# Designing a minibinder for a Mucilaginibacter metal-sulfur cluster biosynthetic enzyme

Target sequence (possibly one domain of the enzyme): MHSFDITDPDTYIEMEAWERLRSIIDPELHVNIIDLGLVYTIRANSALRMLVVVMTLSSPSCPVGEAILQGVANCLEARFADYKTDVQLTWEPVWGFDNITEEGKKQLWG

Starting binder, 81 residues: DRRRRRELARRQLLEAYKATRRAFRRLLRRFRRRLSSSSSRPDDDDDDDDDREIEKEYRNLKRLMKLMEKFSEWLLRLEEQ

The two are predicted to dock like this:
């Protein structure tokens, strides 16, 4: 939209955060959480030095789920050291096949 | 309303499971053909490339099975709500 401004520090931080989270791999599916579509939103507030990540897990009973959420927080805090990262787990909307990117589908069955 | 959203979510998850099952069946068929072609041809020159593709396809079959399990677990959670 014409109000979009890539020099906006919030927009820049959000875009880099999206890219950085590609380093977080779901250990059961062996695909990164971005290409699985597990991350729903990332919002930055540079005035408050806050990052908020709203995401889900590939399984509601995932035994490693807290490790994945902590990995997301650690990843972003390593890049944005003066920011607090709040990782919010949600079960709505349901995660489904259409959340998986074309790259994710390629990695799952090539 | 809540009942309607739940029914839509159930339908989406079931379609996700079915789509994954179709992808699994397609890959399984390709995998079986590759195994048959490799074992029935005593040509050794291309074995390394075939072996690498067999390993990749087997890995992907396991991932698709796991993905079907994930969608089944999501369906179960929806029923427990």
């Amino acid at each position: 939209m014409h109000s979009f401004d890539i020099t906006d520090p919030d927009t820049y931080i959000e875009m880099e955060a999206w890219e950085r989270l590609r380093s977080i791999i779901d250990p059961e599916l062996h695909v990164n959480i971005i290409d699985l579509g597990l991350v729903y939103t990332i919002r930055a507030n540079s005035a408050l030095r806050m990052l908020v990540v709203v995401m889900t897990l590939s399984s509601p009973s995932c035994p490693v789920g807290e490790a994945i959420l902590q990995g997301v927080a650690n990843c972003l805090e390593a890049r944005f050291a003066d920011y607090k990262t709040d990782v919010q787990l949600t079960w709505e909307p349901v995660w489904g096949f259409d959340n998986i990117t074309e790259e994710g589908k390629k990695q799952l069955w090539g | 309303d809540r009942r309607r959203r739940r029914e839509l979510a159930r339908r989406q998850l079931l379609e996700a499971y079915k789509a994954t099952r179709r992808a699994f069946r397609r890959l399984l068929r390709r995998f079986r053909r590759r195994l048959s072609s490799s074992s029935s041809r005593p040509d050794d020159d291309d074995d390394d490339d075939d072996d690498r593709e067999i390993e990749k396809e087997y890995r992907n079959l396991k991932r698709l099975m796991k993905l079907m399990e994930k969608f089944s677990e999501w369906l179960l959670r929806l029923e427990e709500q």

The binder sets two helices against a site made largely of target loops, around E28–V31, T56–C62 and W91–G96, with helical residues such as F97, D98 and Q107–W109 alongside. All structures and changes in binding here are computed, not measured. Each variant is built on the running best and compared with it.

## 1. A23F

Binder A23, in helix 1, rests against target W109. With A23F introduced, predicted affinity falls sharply. No reliable bound structure emerges, so one can only infer that a rigid ring is hard to fit beside the tryptophan.

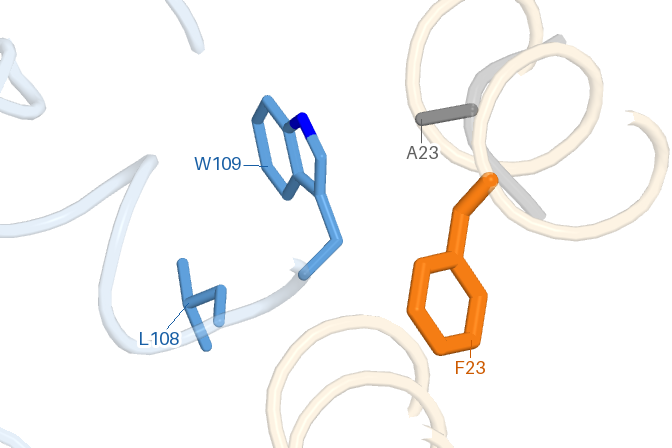
A23F overlaid on the earlier design's pose near target L108 and W109, with the old side chain gray, the new one orange and target residues blue. Dashes in these pictures mark polar contacts in a single prediction; only those that persist from model to model count as bonds in the text.

## 2. Q12H and K66A

Binder Q12, in helix 1, grazes target V94, while K66, in helix 2, lies against target E28 and L29. The pair is a large predicted regression from the running best. The binding mode becomes uncertain. Removing a lysine near an acidic residue could hurt, but neither swap can be blamed alone.

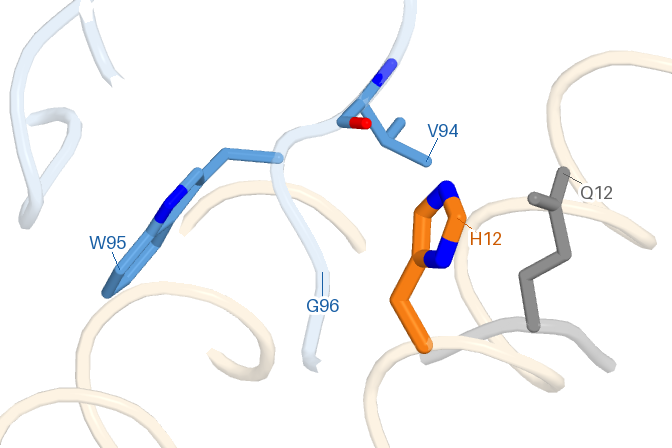
Q12H overlaid on the earlier pose, with target V94, W95 and G96.

## 3. R77V

Binder R77, in helix 2, leans on target P60 and W91. When R77V is modeled, the complex is destabilized, and the binder has no dependable placement. Valine is probably too short to cover those rings, and it also suits helices poorly.

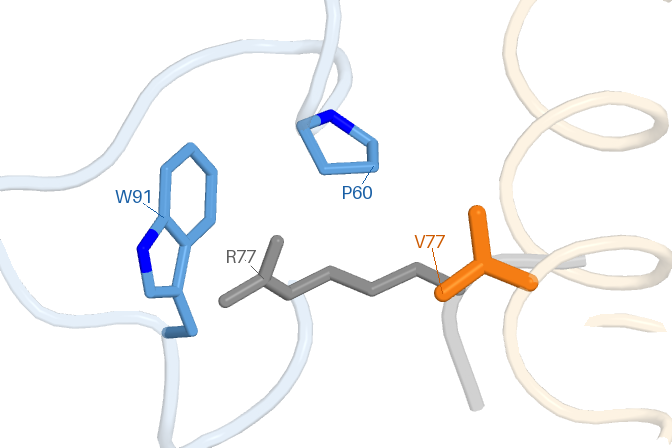
R77V beside target P60 and W91.

## 4. A16G

Binder A16, in helix 1, sits against target G96 and F97. The prediction marks A16G as affinity-enhancing, and it becomes the running best.

G16 only brushes target F97 and W109, but binder Q12 now meets target D98 and binder E15 meets target F97, though close to D98's like charge. Some helix 2 contacts drop away. Glycine usually costs helix stability, but here removing a methyl group may let helix 1 settle differently against the target.

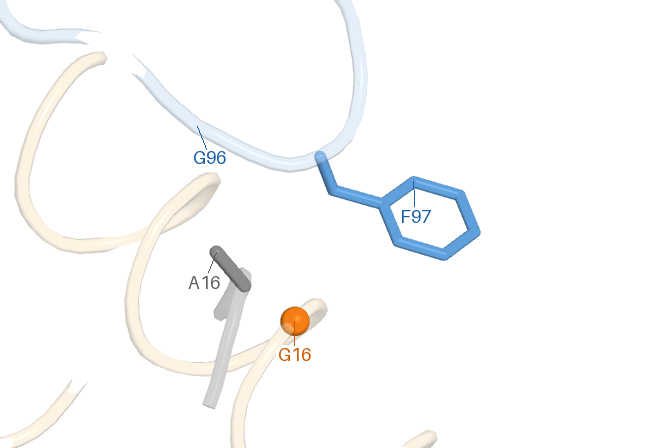
A16G beside target G96 and F97.

## 5. T20A and L78M

Binder T20, in helix 1, hydrogen-bonds to target W109, and L78, in helix 2, skims target V94. This variant loses much predicted affinity and yields no trustworthy complex. Alanine lacks threonine's hydroxyl and methionine is more flexible than leucine, but their effects can't be separated here.

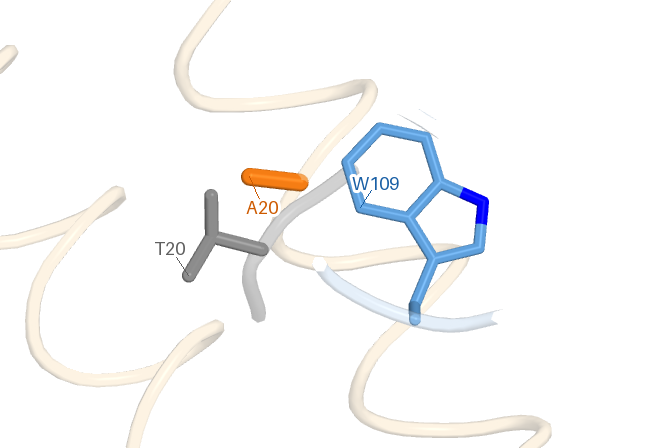
T20A beside target W109.

## 6. F71N and E73T

In helix 2, binder F71 contacts target W95, G96 and W109, while E73 hydrogen-bonds to target S59 and S61 and touches P60. From what the model says, these swaps likely diminish binding greatly. The bound arrangement is unresolved. Losing an aromatic surface and shortening a hydrogen-bonding side chain could both contribute.

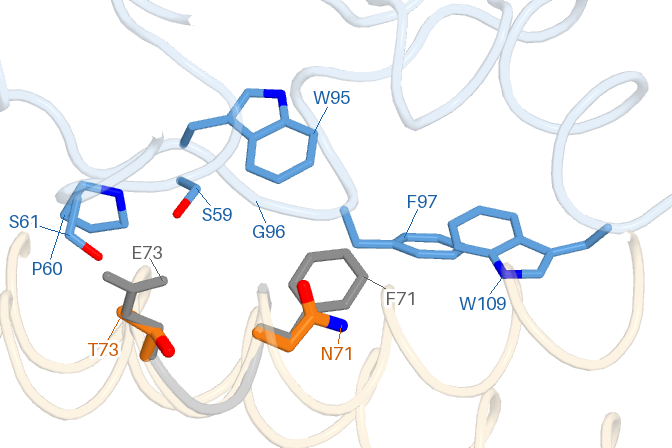
F71N and E73T overlaid on the earlier pose, with target S59–S61, W95–F97 and W109.

## 7. T20A

This variant changes only binder T20, the hydrogen-bond partner of target W109. With T20A introduced, predicted affinity falls.

A20 makes only glancing contact with that tryptophan. Binder F71 also loses target W109, and binder E73 loses its bond to target S61, so the hydroxyl may help position the wider interface. The drop is smaller than in variant 5, suggesting that L78M adds a cost there.

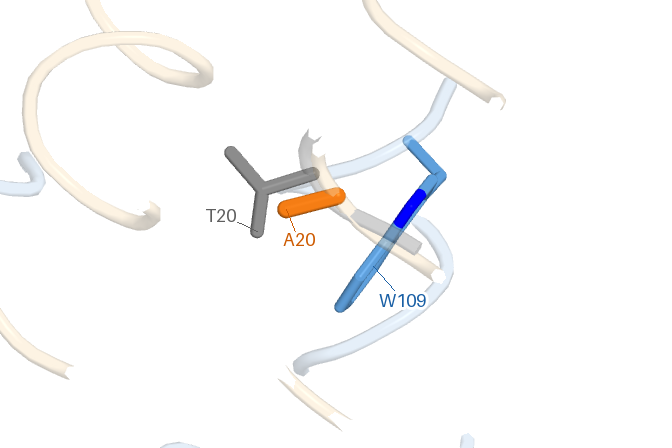
T20A alone, beside target W109.

## 8. R63K

Binder R63, in helix 2, lies along target L29, H30 and L108 and hydrogen-bonds to the L108 backbone. R63K is a predicted step back from the running best.

Lysine keeps target H30 and L108 and bonds to the Q107 backbone instead, but lets go of L29. Binder Q12 and E15 also lose target D98 and F97, respectively. Since the charge is unchanged, arginine's reach and broad, flat tip probably matter.

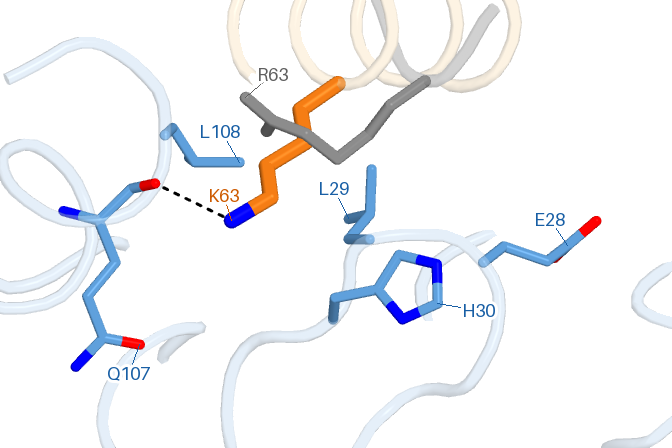
R63K among target E28, L29, H30, Q107 and L108.

## 9. F71W

Binder F71 sits against target W95, G96 and W109. When F71W is modeled, the complex is destabilized. The larger ring keeps target W95 and G96 but trades W109 for I100. Being aromatic seems insufficient here, and phenylalanine's shape may simply fit better.

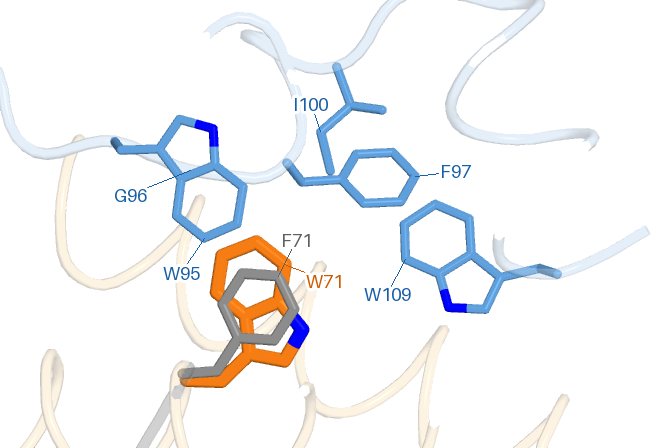
F71W among target W95, G96, F97, I100 and W109.

## 10. A23E

Binder A23 still touches target W109. The model rates A23E as strongly affinity-reducing and cannot place the binder with confidence. A charge pressed against the tryptophan could be costly to strip of water. Given A23F, both charge and rigid bulk look risky here.

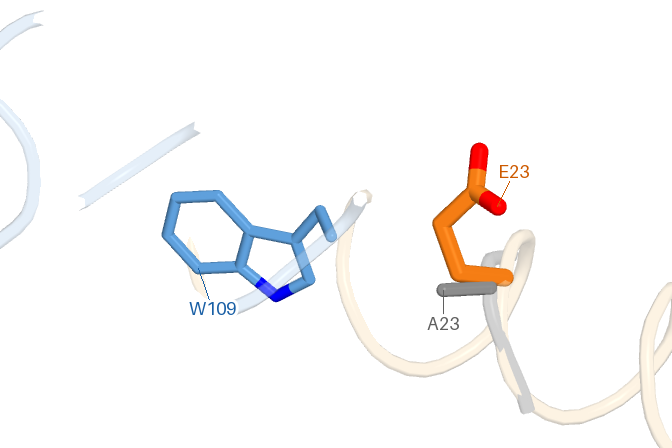
A23E overlaid on the earlier pose, beside target W109.

## 11. Q12E

Binder Q12 now touches target D98 and hydrogen-bonds to its backbone. The Q12E variant loses predicted affinity.

E12 still touches target D98, but the hydrogen bond is gone and two negative charges sit close together. Binder A19 also loses target W109. The likely problem is repulsion with no backbone bond to offset it.

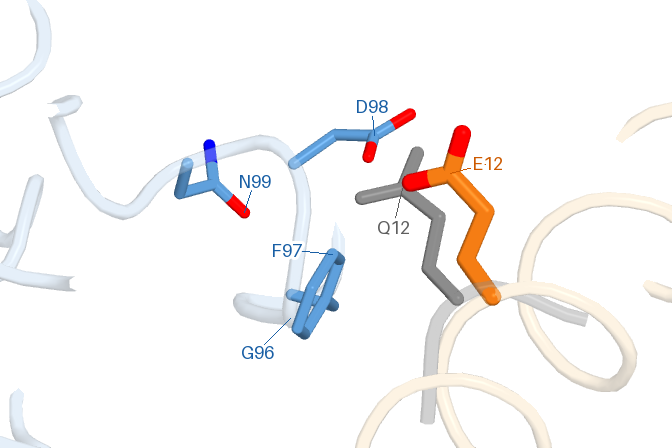
Q12E beside target G96, F97, D98 and N99.

## 12. A19E and R26K

In helix 1, binder A19 rests on target W109 and R26 just reaches it. Going by the model, A19E with R26K likely weakens binding.

E19 contacts target F97 instead, K26 has no lasting partner, and binder T20 loses its bond to target W109. Helix 2 gains some contacts, but a looser hold by helix 1 on that tryptophan may outweigh them. Neither swap is tested alone.

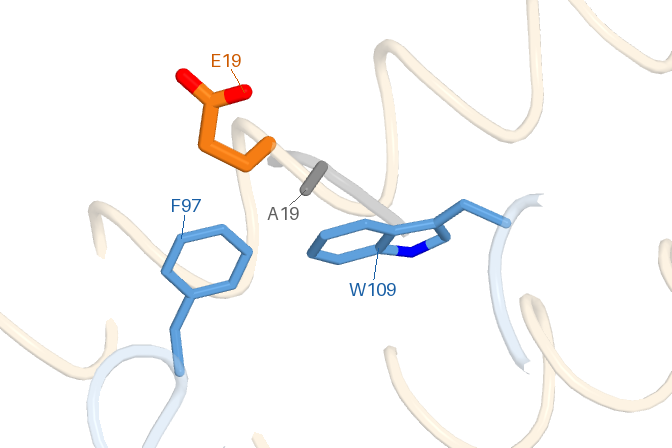
A19E beside target F97 and W109.

## 13. F71L and L78M

Binder F71 contacts target W95, G96 and W109, and binder L78 lightly touches target V94. With F71L and L78M introduced, predicted affinity falls steeply, leaving no credible bound structure. Leucine may be a poor substitute for the flat ring, but L78M also appears in the large loss of variant 5, so the cause is ambiguous.

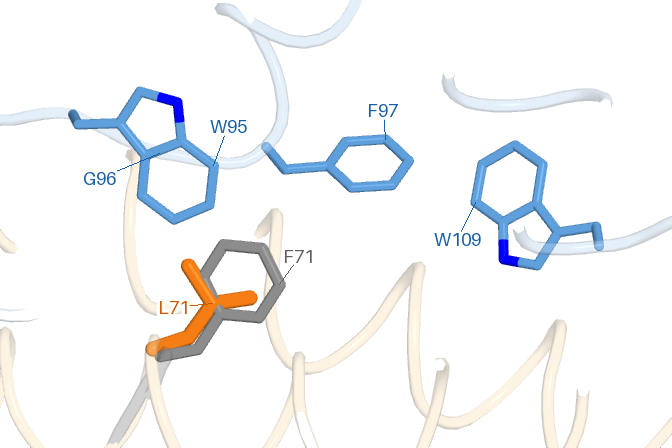
F71L beside target W95, G96, F97 and W109.

## 14. Q12D and F31L

Binder Q12 hydrogen-bonds to the backbone of target D98, while F31, also in helix 1, has no regular target contact. The pair is a large predicted improvement on the running best, and both swaps carry forward.

D12 nestles against target G96, F97 and D98 and hydrogen-bonds to the F97 and D98 backbone. Backbone NH groups at the start of a helix are good partners for a short carboxylate. That could offset repulsion from target D98 in a way the longer glutamate does not. L31 stays off the interface, so the contacts point to D12, but no variant isolates it.

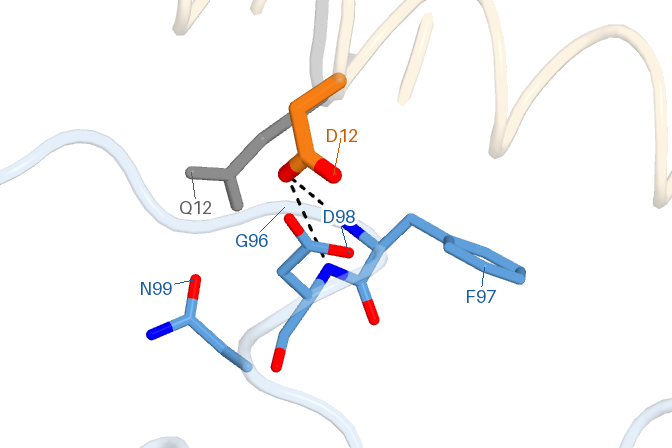
Q12D beside target G96, F97, D98 and N99.

## 15. R77W

Binder R77 lies against target P60 and W91. When R77W is modeled, the complex is stabilized, and this becomes the running best.

W77 keeps both partners. Binder W74 gains a hydrogen bond to the target L57 backbone, while binder L13 loses target V94. A broad ring probably covers the proline and tryptophan better than flexible arginine, which also fits the predicted loss with little valine.

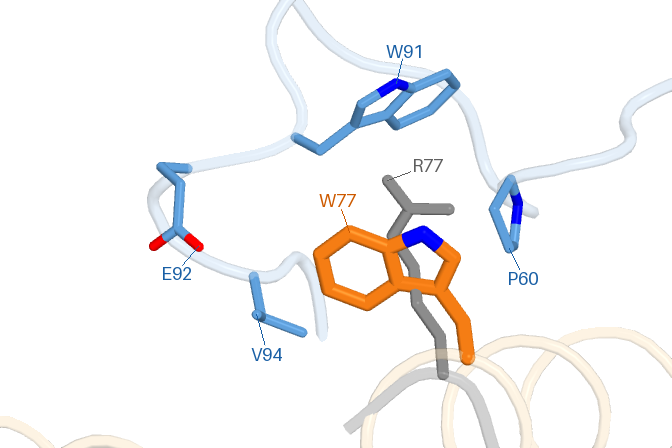
R77W beside target P60, W91, E92 and V94.

## 16. A23Q and E73D

Binder A23 now only grazes target W109, and binder E73 hydrogen-bonds to target S59 and S61. The prediction for A23Q with E73D is roughly affinity-neutral, so neither is kept.

Q23 touches target W109 and bonds to its backbone. D73 holds target S59 but loses S61, and binder K70 loses target L29 and its bond to S58. Gains and losses may cancel. Position 23 can apparently take a longer side chain that is flexible and uncharged, at least in this background.

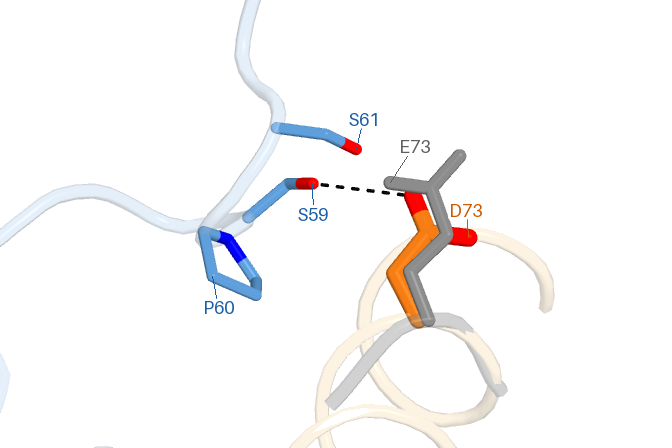
E73D beside target S59, P60 and S61.

## 17. N60T

Binder N60, in helix 2, has no persistent target contact at this stage. The N60T variant roughly keeps its predicted affinity and is not adopted.

T60 brushes target L108, W109 and G110. Binder R63 and L64 gain contacts with that stretch, while binder T20 and K70 lose hydrogen bonds to target W109 and S58. It looks like an even trade.

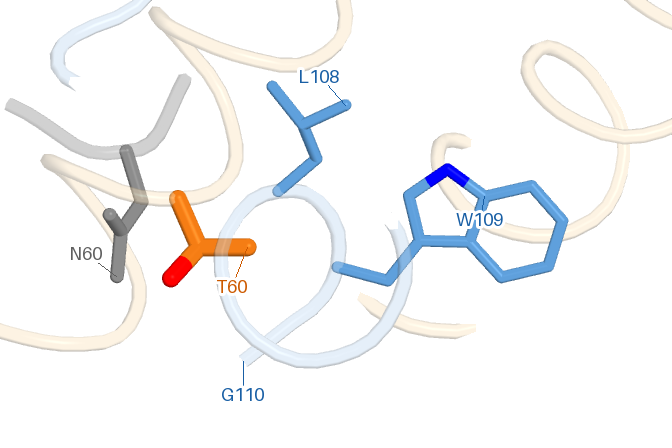
N60T near target L108, W109 and G110.

## 18. L64I

Binder L64, in helix 2, has faint contact with target L108 and W109. According to the model, L64I likely diminishes binding by a wide margin.

I64 sits more firmly on target W109, and binder R5 and R11 form salt bridges with target E92 and D98. However, binder A9 loses target V94, and binder D12 loses target G96 and its bond to the D98 backbone. Isoleucine branches close to the main chain and may shift the helices, costing more than the salt bridges return.

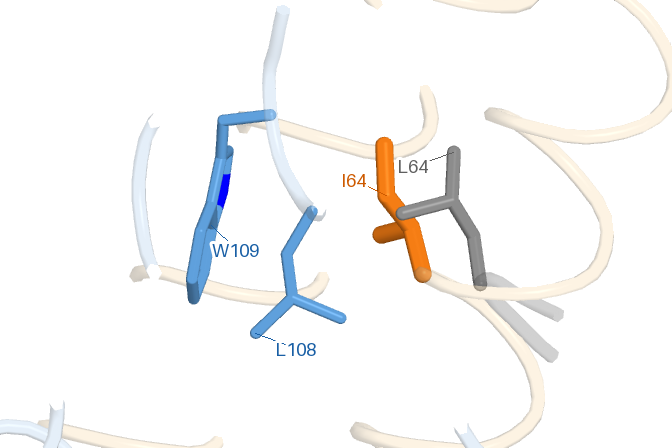
L64I beside target L108 and W109.

## The best design and what the target wants

The best design is variant 15, carrying Q12D, A16G, F31L and R77W, and it is predicted to bind far better than the start.

Final sequence: DRRRRRELARRDLLEGYKATRRAFRRLLRRLRRRLSSSSSRPDDDDDDDDDREIEKEYRNLKRLMKLMEKFSEWLLWLEEQ

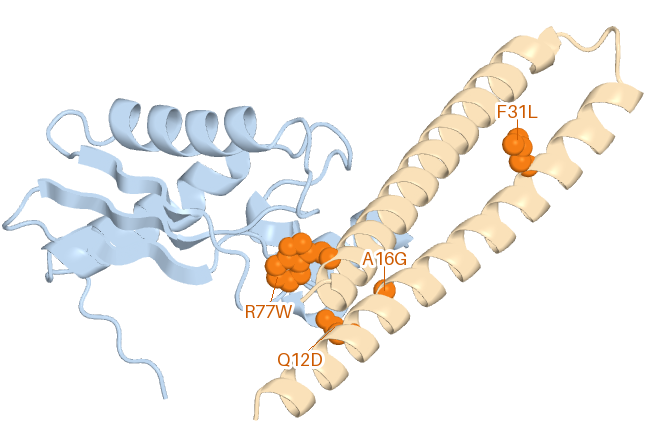
The final complex, with the target pale blue, the binder pale orange and the side chains that differ from the start as orange spheres.

On binder helix 1, the predictions favor a short hydrogen-bond acceptor at 12, where aspartate meets the target F97 and D98 backbone, although it is only tested together with F31L. They also favor glycine over alanine at 16 and threonine's hydroxyl at 20, facing target W109.

On binder helix 2, they favor arginine at 63 beside target L29 and H30, leucine at 64, phenylalanine at 71 against target W95, G96 and W109, and a broad aromatic at 77 over target P60 and W91. Binder E73 bonds to target S59 and S61, and K66 and K70 pair with target E28. Binder L67 covers target L29, L108 and W109, while W74 bridges the target's P60 and W91 loops. None of these last five is changed alone, so their roles are inferred mainly from contacts.

The predictions argue against glutamate at binder position 12, phenylalanine or glutamate at 23, and valine at 77. Even conservative swaps such as R63K, L64I and F71W lower predicted affinity, which suggests that this target cares about exact side-chain shape and reach as much as chemical class.